Target, a DUF1844 domain-containing protein from an Omnitrophica bacterium: MNFALFISSLGMQALMHLGEVVNPLTNKKETDLKQAKQTIDILEILEKKTKGNLDKKEEQILRDILYETRMKYIEKAGQQK

Starting antibody Fv: VH: QVQLVQSGAEVKKPGASVKVSCKASGYSLSFSEMHWVRQAPGQGLEWIGKILPHFGTTHFNQKFEDRATLTVDRSTSTVYMELSSLRSEDTAVYYCAKDKSSYMKYWGQGTTVTVSS VL: DIQMTQSPSSLSASVGDRVTITCRTSGNVRNYLAWYQQKPGKAPKLLIYNANKLADAVPSRFSGSGSGTDYTLTISSLQPEDFATYYCQHSYSVPETFGGGTKVEIK

Computed backbone of the complex, before any changes:
Amino acid sequence: MNFALFISSLGMQALMHLGEVVNPLTNKKETDLKQAKQTIDILEILEKKTKGNLDKKEEQILRDILYETRMKYIEKAGQQK
Amino acid sequence: QVQLVQSGAEVKKPGASVKVSCKASGYSLSFSEMHWVRQAPGQGLEWIGKILPHFGTTHFNQKFEDRATLTVDRSTSTVYMELSSLRSEDTAVYYCAKDKSSYMKYWGQGTTVTVSS
Amino acid sequence: DIQMTQSPSSLSASVGDRVTITCRTSGNVRNYLAWYQQKPGKAPKLLIYNANKLADAVPSRFSGSGSGTDYTLTISSLQPEDFATYYCQHSYSVPETFGGGTKVEIK
Repeated sequence: MNFALFISSLGMQALMHLGEVVNPLTNKKETDLKQAKQTIDILEILEKKTKGNLDKKEEQILRDILYETRMKYIEKAGQQK
Repeated sequence: QVQLVQSGAEVKKPGASVKVSCKASGYSLSFSEMHWVRQAPGQGLEWIGKILPHFGTTHFNQKFEDRATLTVDRSTSTVYMELSSLRSEDTAVYYCAKDKSSYMKYWGQGTTVTVSS
Repeated sequence: DIQMTQSPSSLSASVGDRVTITCRTSGNVRNYLAWYQQKPGKAPKLLIYNANKLADAVPSRFSGSGSGTDYTLTISSLQPEDFATYYCQHSYSVPETFGGGTKVEIK
């Protein structure tokens, strides 16, 4: 386990809660916006705490994960209303 | 812009294996899944399976689970689909397709696989 | 596994006609439903995603509707370039599946 794999697994967990990938236990897509937001919040904490301490690959992965998960969260939250 | 380029046509005998490649370019979506879909002559679309290239996680149509393998080479941004124990019924055009938001937005040009004696 | 029943399997129509194609699923797909257009010798093209959302650069004469187990693709005024085969597909669960297709032909 390294930092790139760790943040990628959190990104996958966020996508799972956003209904973008299947839950491996049920093989179905499920949406839980509360859990999605909590996971994205964790990624944001990691971004702040690791600022200036990531190599180029790690930084790009975290930036891509946050972009993708935030955009999908906004889309899904808009649908719930 | 995402482009998917597949390997060329294949002619195989029953019992052989085929390995089709799908190279992505313009790739900026870290967590998009790559799907494989086939279409036999005059028939509809049939989903084979998918891979999440970042993790190597795969899911298959049960029909193919014993014979299909999906792999990734991250250094070349290439996904491979291998189908073993070929039969004449496996004659089809094989497509790779990359999803955006769970739907197959980007498609390869297709690879014709012909299985004949 | 969720089976997709698409109807009709074919239809003939004239330019300007309103065309509707239905897709019934054997289980609730929670609007994880897409429509694709395919012309001979070409890869499929995404038209509609999430049951009712229009994909980029797709003409507004295409629309999707429905929920649960019943979904519809509508072409409000058929154009010459719309003669093709149309497929529904669900992405709710594994395995993902396609409908059998609907061939739209010129009358």

The site spans helices bearing Ser8, Met12, Leu15 and Ile61 to Gln80, and loops bearing Gly19 to Val22 and Asn27 to Thr31. Antibody residues are prefixed H: or L: and numbered sequentially along each chain; unprefixed residues are the target's. All structures and outcomes are computed, and none has been checked by experiment. Each mutant is compared with the baseline, the best design so far.

The first mutant is H:F31V/L:S93D/L:V94L. H:Phe31, in CDR-H1, rests against Ser8, Leu15 and Ile65, while in CDR-L3, L:Ser93 meets Lys28 and L:Val94 meets Val22 and the Asn27 backbone. The predicted effect is negative. Valine gives up Ser8, aspartate forms a salt bridge with Lys28, and leucine keeps the backbone bond. The new charge pair may be too exposed to repay the reduced packing.

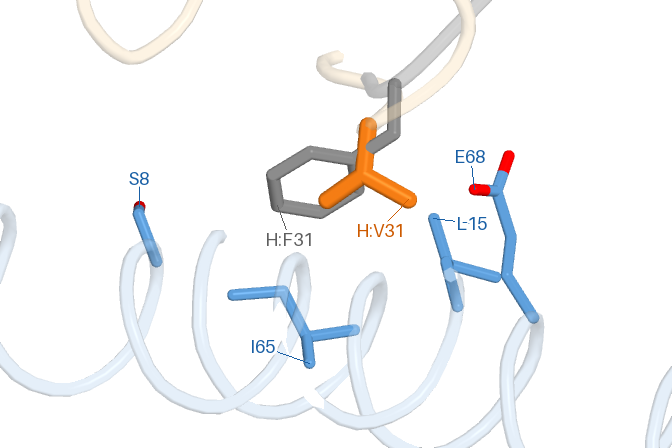
H:F31V near Ser8, Leu15 and Ile65, with the old side chain gray, the new one orange and target residues blue. Here and below, any dashes link polar atoms that lie close in one sampled model; the text goes by what most predictions agree on, which may be fewer bonds.

In H:F55L/H:T57Y/L:Y32M, the original H:Phe55 of CDR-H2 covers Ser8, Ser9 and Met12, H:Thr57 grazes Met12, and L:Tyr32 of CDR-L1 lies against Lys29 and hydrogen-bonds to the Gly19 backbone. Predicted binding is much weaker. Leucine keeps the same neighbors, tyrosine finds no lasting partner, and methionine retains only Lys29. Losing two flat aromatic surfaces is a plausible cause.

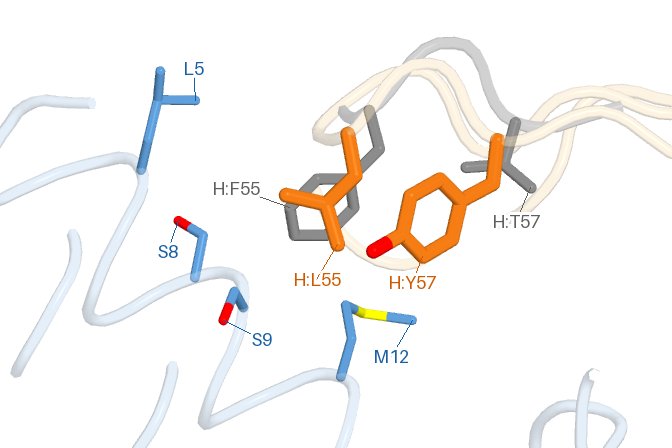
H:F55L and H:T57Y beside Ser8, Ser9 and Met12.

H:S28N/H:F31L/H:S102R changes H:Ser28, which brushes Asp64, along with H:Phe31 and the CDR-H3 residue H:Ser102, which hydrogen-bonds to Glu20 and Lys29. This mutant is less likely to bind, by the model. Asparagine makes no stable contact, and leucine shifts to Gly11, Met12 and Leu15. Arginine pairs with Glu20 but approaches Lys76, so repulsion may offset the attraction.

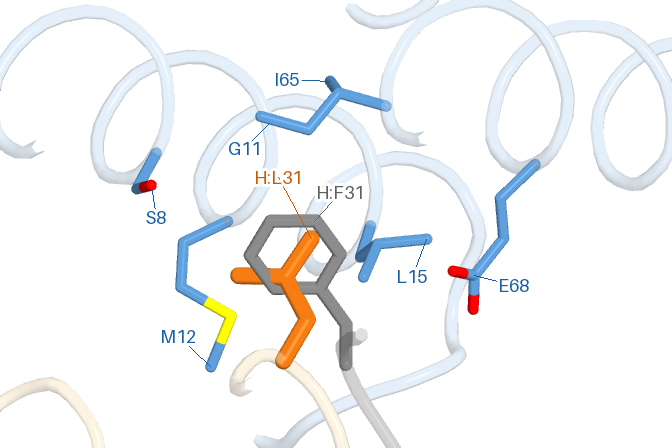
H:F31L among Gly11, Met12, Leu15 and Ile65.

H:T57S/H:S102G/L:Y32F shortens the residue grazing Met12 and removes the hydroxyls directed at Glu20, Lys29 and Gly19. The combination is computed to be unfavorable. Serine loses touch, glycine only skims Glu20 and Lys29, and phenylalanine keeps Lys29 alone. Polar bonds seem to have been surrendered with little in return.

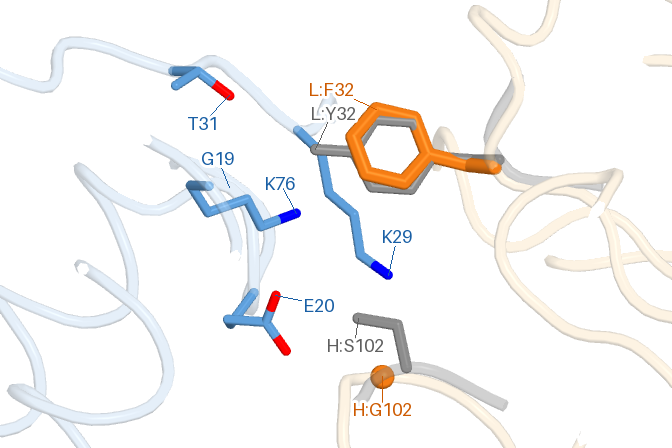
L:Y32F and H:S102G around Gly19, Glu20 and Lys29.

H:F31N/L:N50Q/L:S91H/L:V94A alters the ring on Leu15 and Ile65, a CDR-L2 residue near Glu75 and Gln79, and two CDR-L3 residues whose backbones bond to Lys29 and Asn27. The predicted effect is strongly negative. No reliable binding arrangement emerges, so new contacts cannot be read. Disturbing the helical and loop contacts together may be too much.

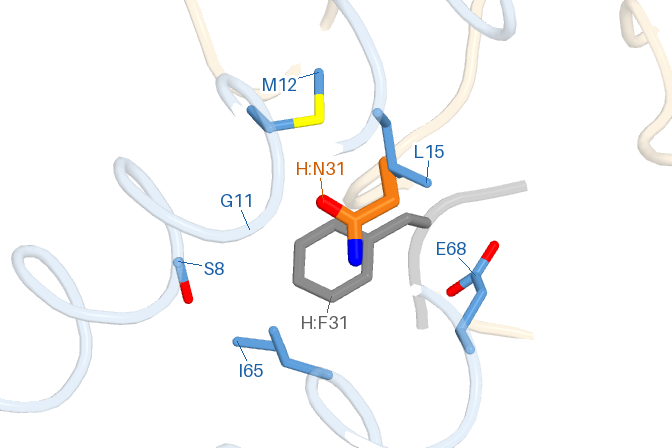
H:F31N with Ser8, Leu15 and Ile65.

H:F31K/H:S101E/L:S91Q/L:Y92H replaces the same ring, the serine bonded to Lys72, and both CDR-L3 residues that bond through their backbones to Lys29. The mutant is far less likely to bind, by the model, which again cannot place it with confidence. A charge on a hydrophobic patch could be costly, but the blame cannot be apportioned.

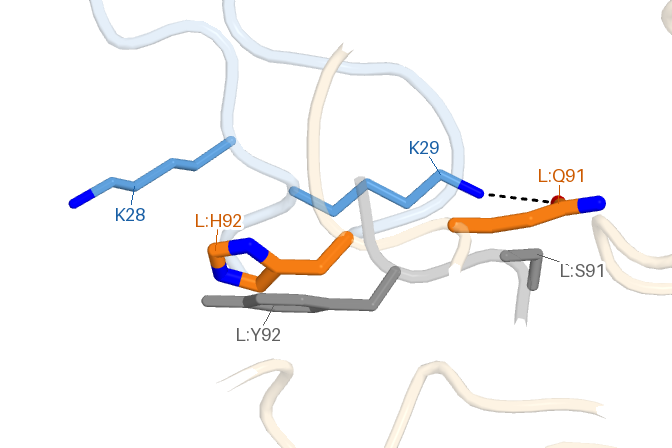
L:Y92H and L:S91Q with Lys28 and Lys29.

H:F31V/H:E33H/L:K53L revisits H:Phe31 and changes two marginal residues, H:Glu33 near Glu20 and Val21, and L:Lys53 near Gln79. Predicted binding is essentially unchanged. Valine now meets Glu68, while histidine and leucine stay peripheral. Elsewhere, H:His54 reaches Ile61, H:Phe55 reaches Leu15 and L:Asn50 bonds to Gln79, though L:Tyr32 releases Gly19. These shifts may balance, and they suggest that H:Phe31 is not indispensable.

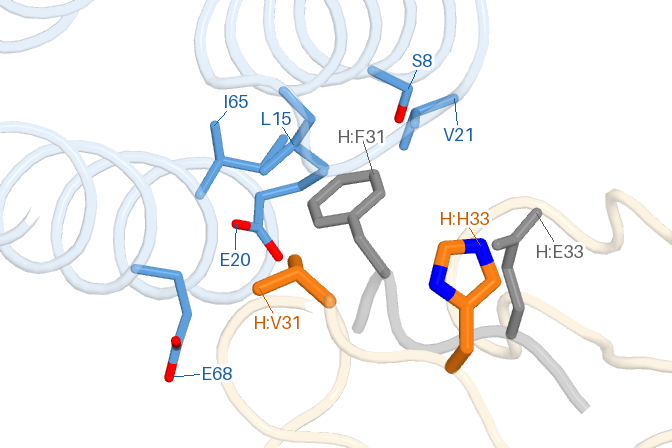
H:F31V and H:E33H with Leu15, Glu20, Val21 and Glu68.

In H:T57L/H:K100R/L:Y32W, the outgoing threonine grazes Met12, the lysine has no regular partner, and the tyrosine engages Gly19 and Lys29. The predicted effect is positive, and all three mutations enter the baseline. Leucine settles against Met12, arginine edges toward Glu75, and tryptophan lies across Gly19 and Lys29. H:Phe31 leaves Leu15, while Lys72 and Gln79 gain hydrogen bonds. Added nonpolar surface probably helps, and the tyrosine's bond to Gly19 appears replaceable.

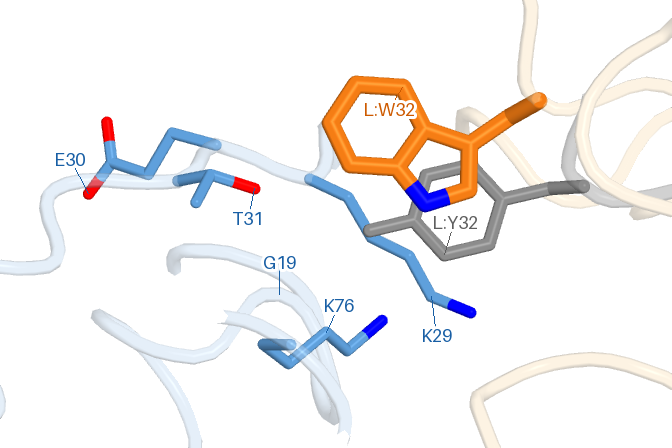
L:Y32W beside Gly19 and Lys29.

H:E33F/H:F55Y/L:K53R follows. H:Glu33 lies at the edge of Glu20 and Val21, H:Phe55 covers Ser8 and Met12, and L:Lys53 brushes Gln79. The mutant is predicted to bind more tightly and becomes the baseline. Phenylalanine contacts Val21, tyrosine keeps the ring's packing while bonding to the backbone of Ser8 and Met12, and arginine remains marginal. The added hydroxyl and the removal of an acid near Glu20 are both plausible contributors.

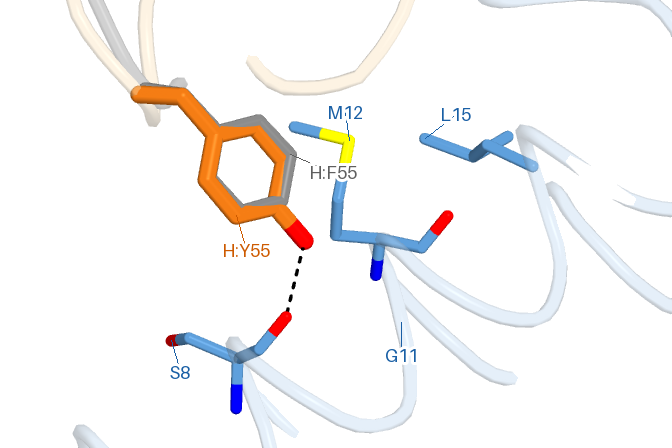
H:F55Y along Ser8, Gly11, Met12 and Leu15.

H:F33E/H:Y55F/L:W32Y restores the starting residues at the positions facing Val21, Ser8 and Met12, and Gly19 and Lys29. Predicted binding is much weaker. Glutamate finds no partner and phenylalanine lacks the backbone bonds, although tyrosine recovers its bond to Gly19. H:Phe31 also loses Asp64, Glu68 and Lys72. The three displaced aromatics evidently matter as a group, but their shares are unknown.

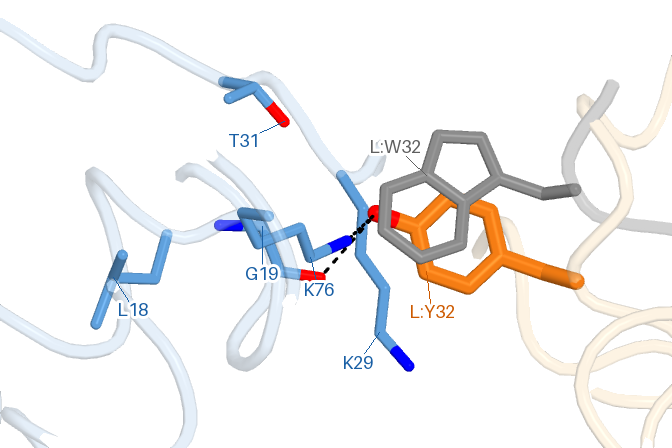
L:W32Y near Gly19, Lys29 and Thr31.

H:S28Q/H:Y55L/L:Y49R/L:S93K changes the serines near Asp64 and Lys28, the tyrosine bonded to Ser8 and Met12, and a framework tyrosine skimming Gln79. The set is computed to be highly unfavorable. Glutamine bonds to Asp64 and arginine pairs with Glu75, but leucine cannot keep the backbone bonds and lysine makes only slight contact near Lys28. The lost ring and neighboring positive charges may outweigh the gains.

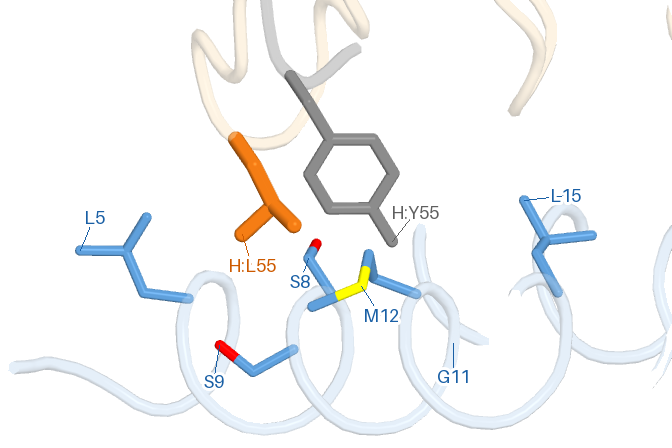
H:Y55L beside Ser8, Ser9 and Met12.

H:F33D/H:Y55F/L:W32Y again replaces the aromatics on Val21, Ser8 and Met12, and Gly19 and Lys29. The mutant is predicted to bind more weakly. Aspartate hovers near Glu20, phenylalanine packs without hydrogen bonds, and tyrosine bonds to Thr31. The setback is smaller than with glutamate at H:33, the only difference between the two mutants, though the contacts do not clearly say why.

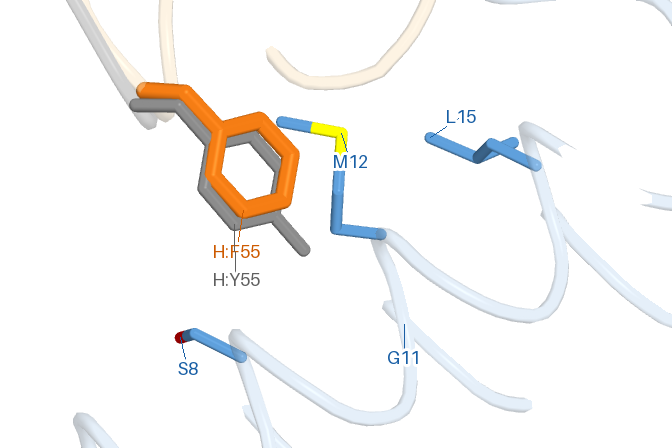
H:Y55F with Ser8 and Met12.

In H:F31N/L:Y92W/L:S93N, the phenylalanine being replaced now rests on Asp64, Ile65 and Glu68, and its backbone bonds to Lys72. L:Tyr92 holds Lys28 and Lys29, and L:Ser93 touches Lys28. The mutant is much less likely to bind, by the model, and has no dependable pose. As before, a polar H:31 accompanies changes in CDR-L3, so either could be responsible.

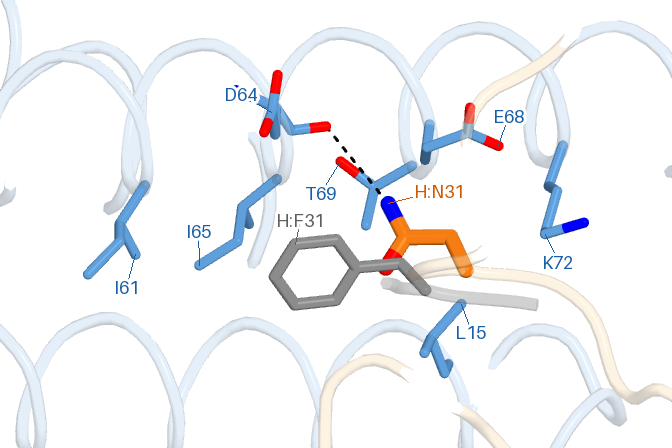
H:F31N with Asp64, Ile65, Glu68 and Lys72.

H:Y27H/H:S102Q/L:Y92H/L:S93W alters a tyrosine bonded to Glu68, the serine linking Glu20 and Lys29, and the same CDR-L3 pair. The predicted effect is sharply negative. H:His27 only grazes Tyr67, and glutamine bonds to Leu18, Gly19 and Glu20 but drops Lys29. L:His92 and L:Trp93 touch Lys28, yet the backbone bonds to Lys29 and, from L:Val94, to Asn27 disappear. The pairing between the loops has probably slipped.

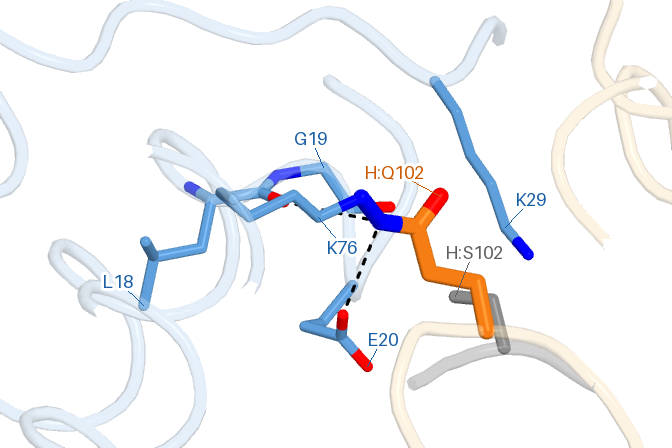
H:S102Q among Leu18, Gly19, Glu20 and Lys29.

H:Y27R/H:S30L/H:H54F/L:V29I replaces H:Tyr27, bonded to Glu68, and H:His54, which bonds to Ser8 and touches Ile61, plus two residues without lasting target contacts. Predicted binding is stronger, and the baseline takes all four mutations. Phenylalanine only brushes Ser8 and Ile61, and the others make no stable contact. H:Ser32 gains a bond to Lys72 and L:Tyr49 settles against Gln79. Direct contacts do not explain the gain, which may reflect loop shape.

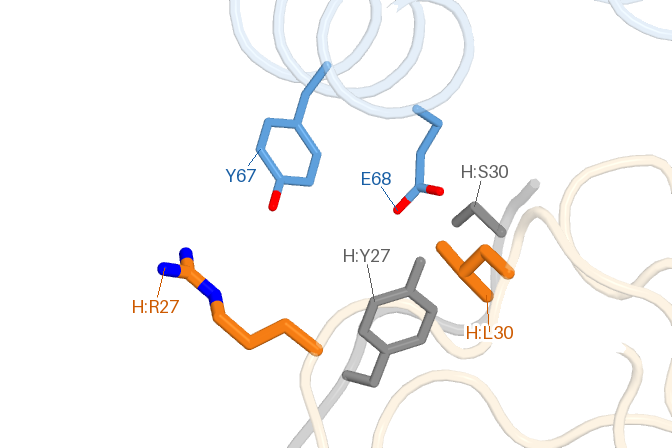
H:Y27R and H:S30L with Tyr67 and Glu68.

H:F54N/H:S101Y/L:V94L changes that lightly engaged phenylalanine, a serine now bonded to Glu75 and Lys76, and the valine against Val22 and Asn27. This mutant is predicted to bind far more weakly. Asparagine loses contact, tyrosine merely skims Lys76 and Gln79, and leucine preserves the valine's contacts. H:Ser102 also releases Gly19, suggesting that a bulky neighbor disrupts the CDR-H3 hydrogen bonds.

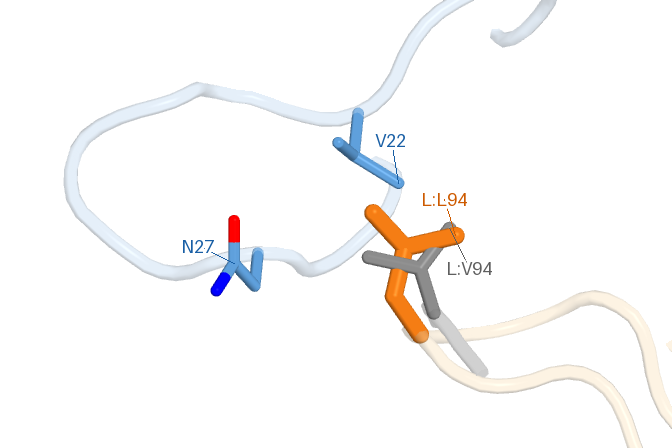
L:V94L beside Val22 and Asn27.

The best design carries H:Y27R/H:S30L/H:E33F/H:H54F/H:F55Y/H:T57L/H:K100R/L:V29I/L:Y32W/L:K53R. Its interface is modelled with confidence, and its predicted binding is far stronger than that of the starting antibody.

Final sequence: VH: QVQLVQSGAEVKKPGASVKVSCKASGRSLLFSFMHWVRQAPGQGLEWIGKILPFYGLTHFNQKFEDRATLTVDRSTSTVYMELSSLRSEDTAVYYCAKDRSSYMKYWGQGTTVTVSS VL: DIQMTQSPSSLSASVGDRVTITCRTSGNIRNWLAWYQQKPGKAPKLLIYNANRLADAVPSRFSGSGSGTDYTLTISSLQPEDFATYYCQHSYSVPETFGGGTKVEIK

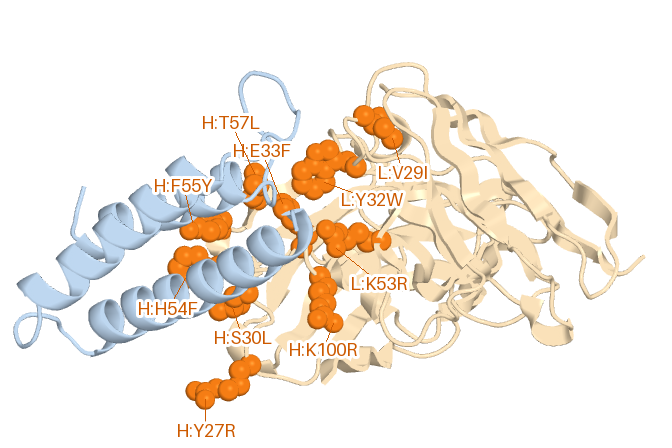
The whole final complex, with the target pale blue, the antibody pale orange and side chains that differ from the start as orange spheres.

Since mutations came in groups, the preferences at single positions are inferences. The predictions favor aromatics around the site: tyrosine at H:55 to cover and hydrogen-bond to Ser8 and Met12, phenylalanine at H:33 against Val21, tryptophan at L:32 over Gly19 and Lys29, and a hydrophobic residue, here phenylalanine, at H:31 by Ile65. They favor small serines at H:101 and H:102 for the charged cluster of Glu20, Lys29, Glu75 and Lys76, with H:Arg100 pairing with Glu75 and L:Tyr49, L:Asn50 and L:Arg53 surrounding Gln79. They also favor leaving L:91 to L:94 intact, preserving the backbone bonds to Asn27 and Lys29. The choices to avoid are polar residues at H:31, acids at H:33, leucine at H:55, bulk at H:101 or H:102, and salt bridges gained at the expense of packing or hydrogen bonds.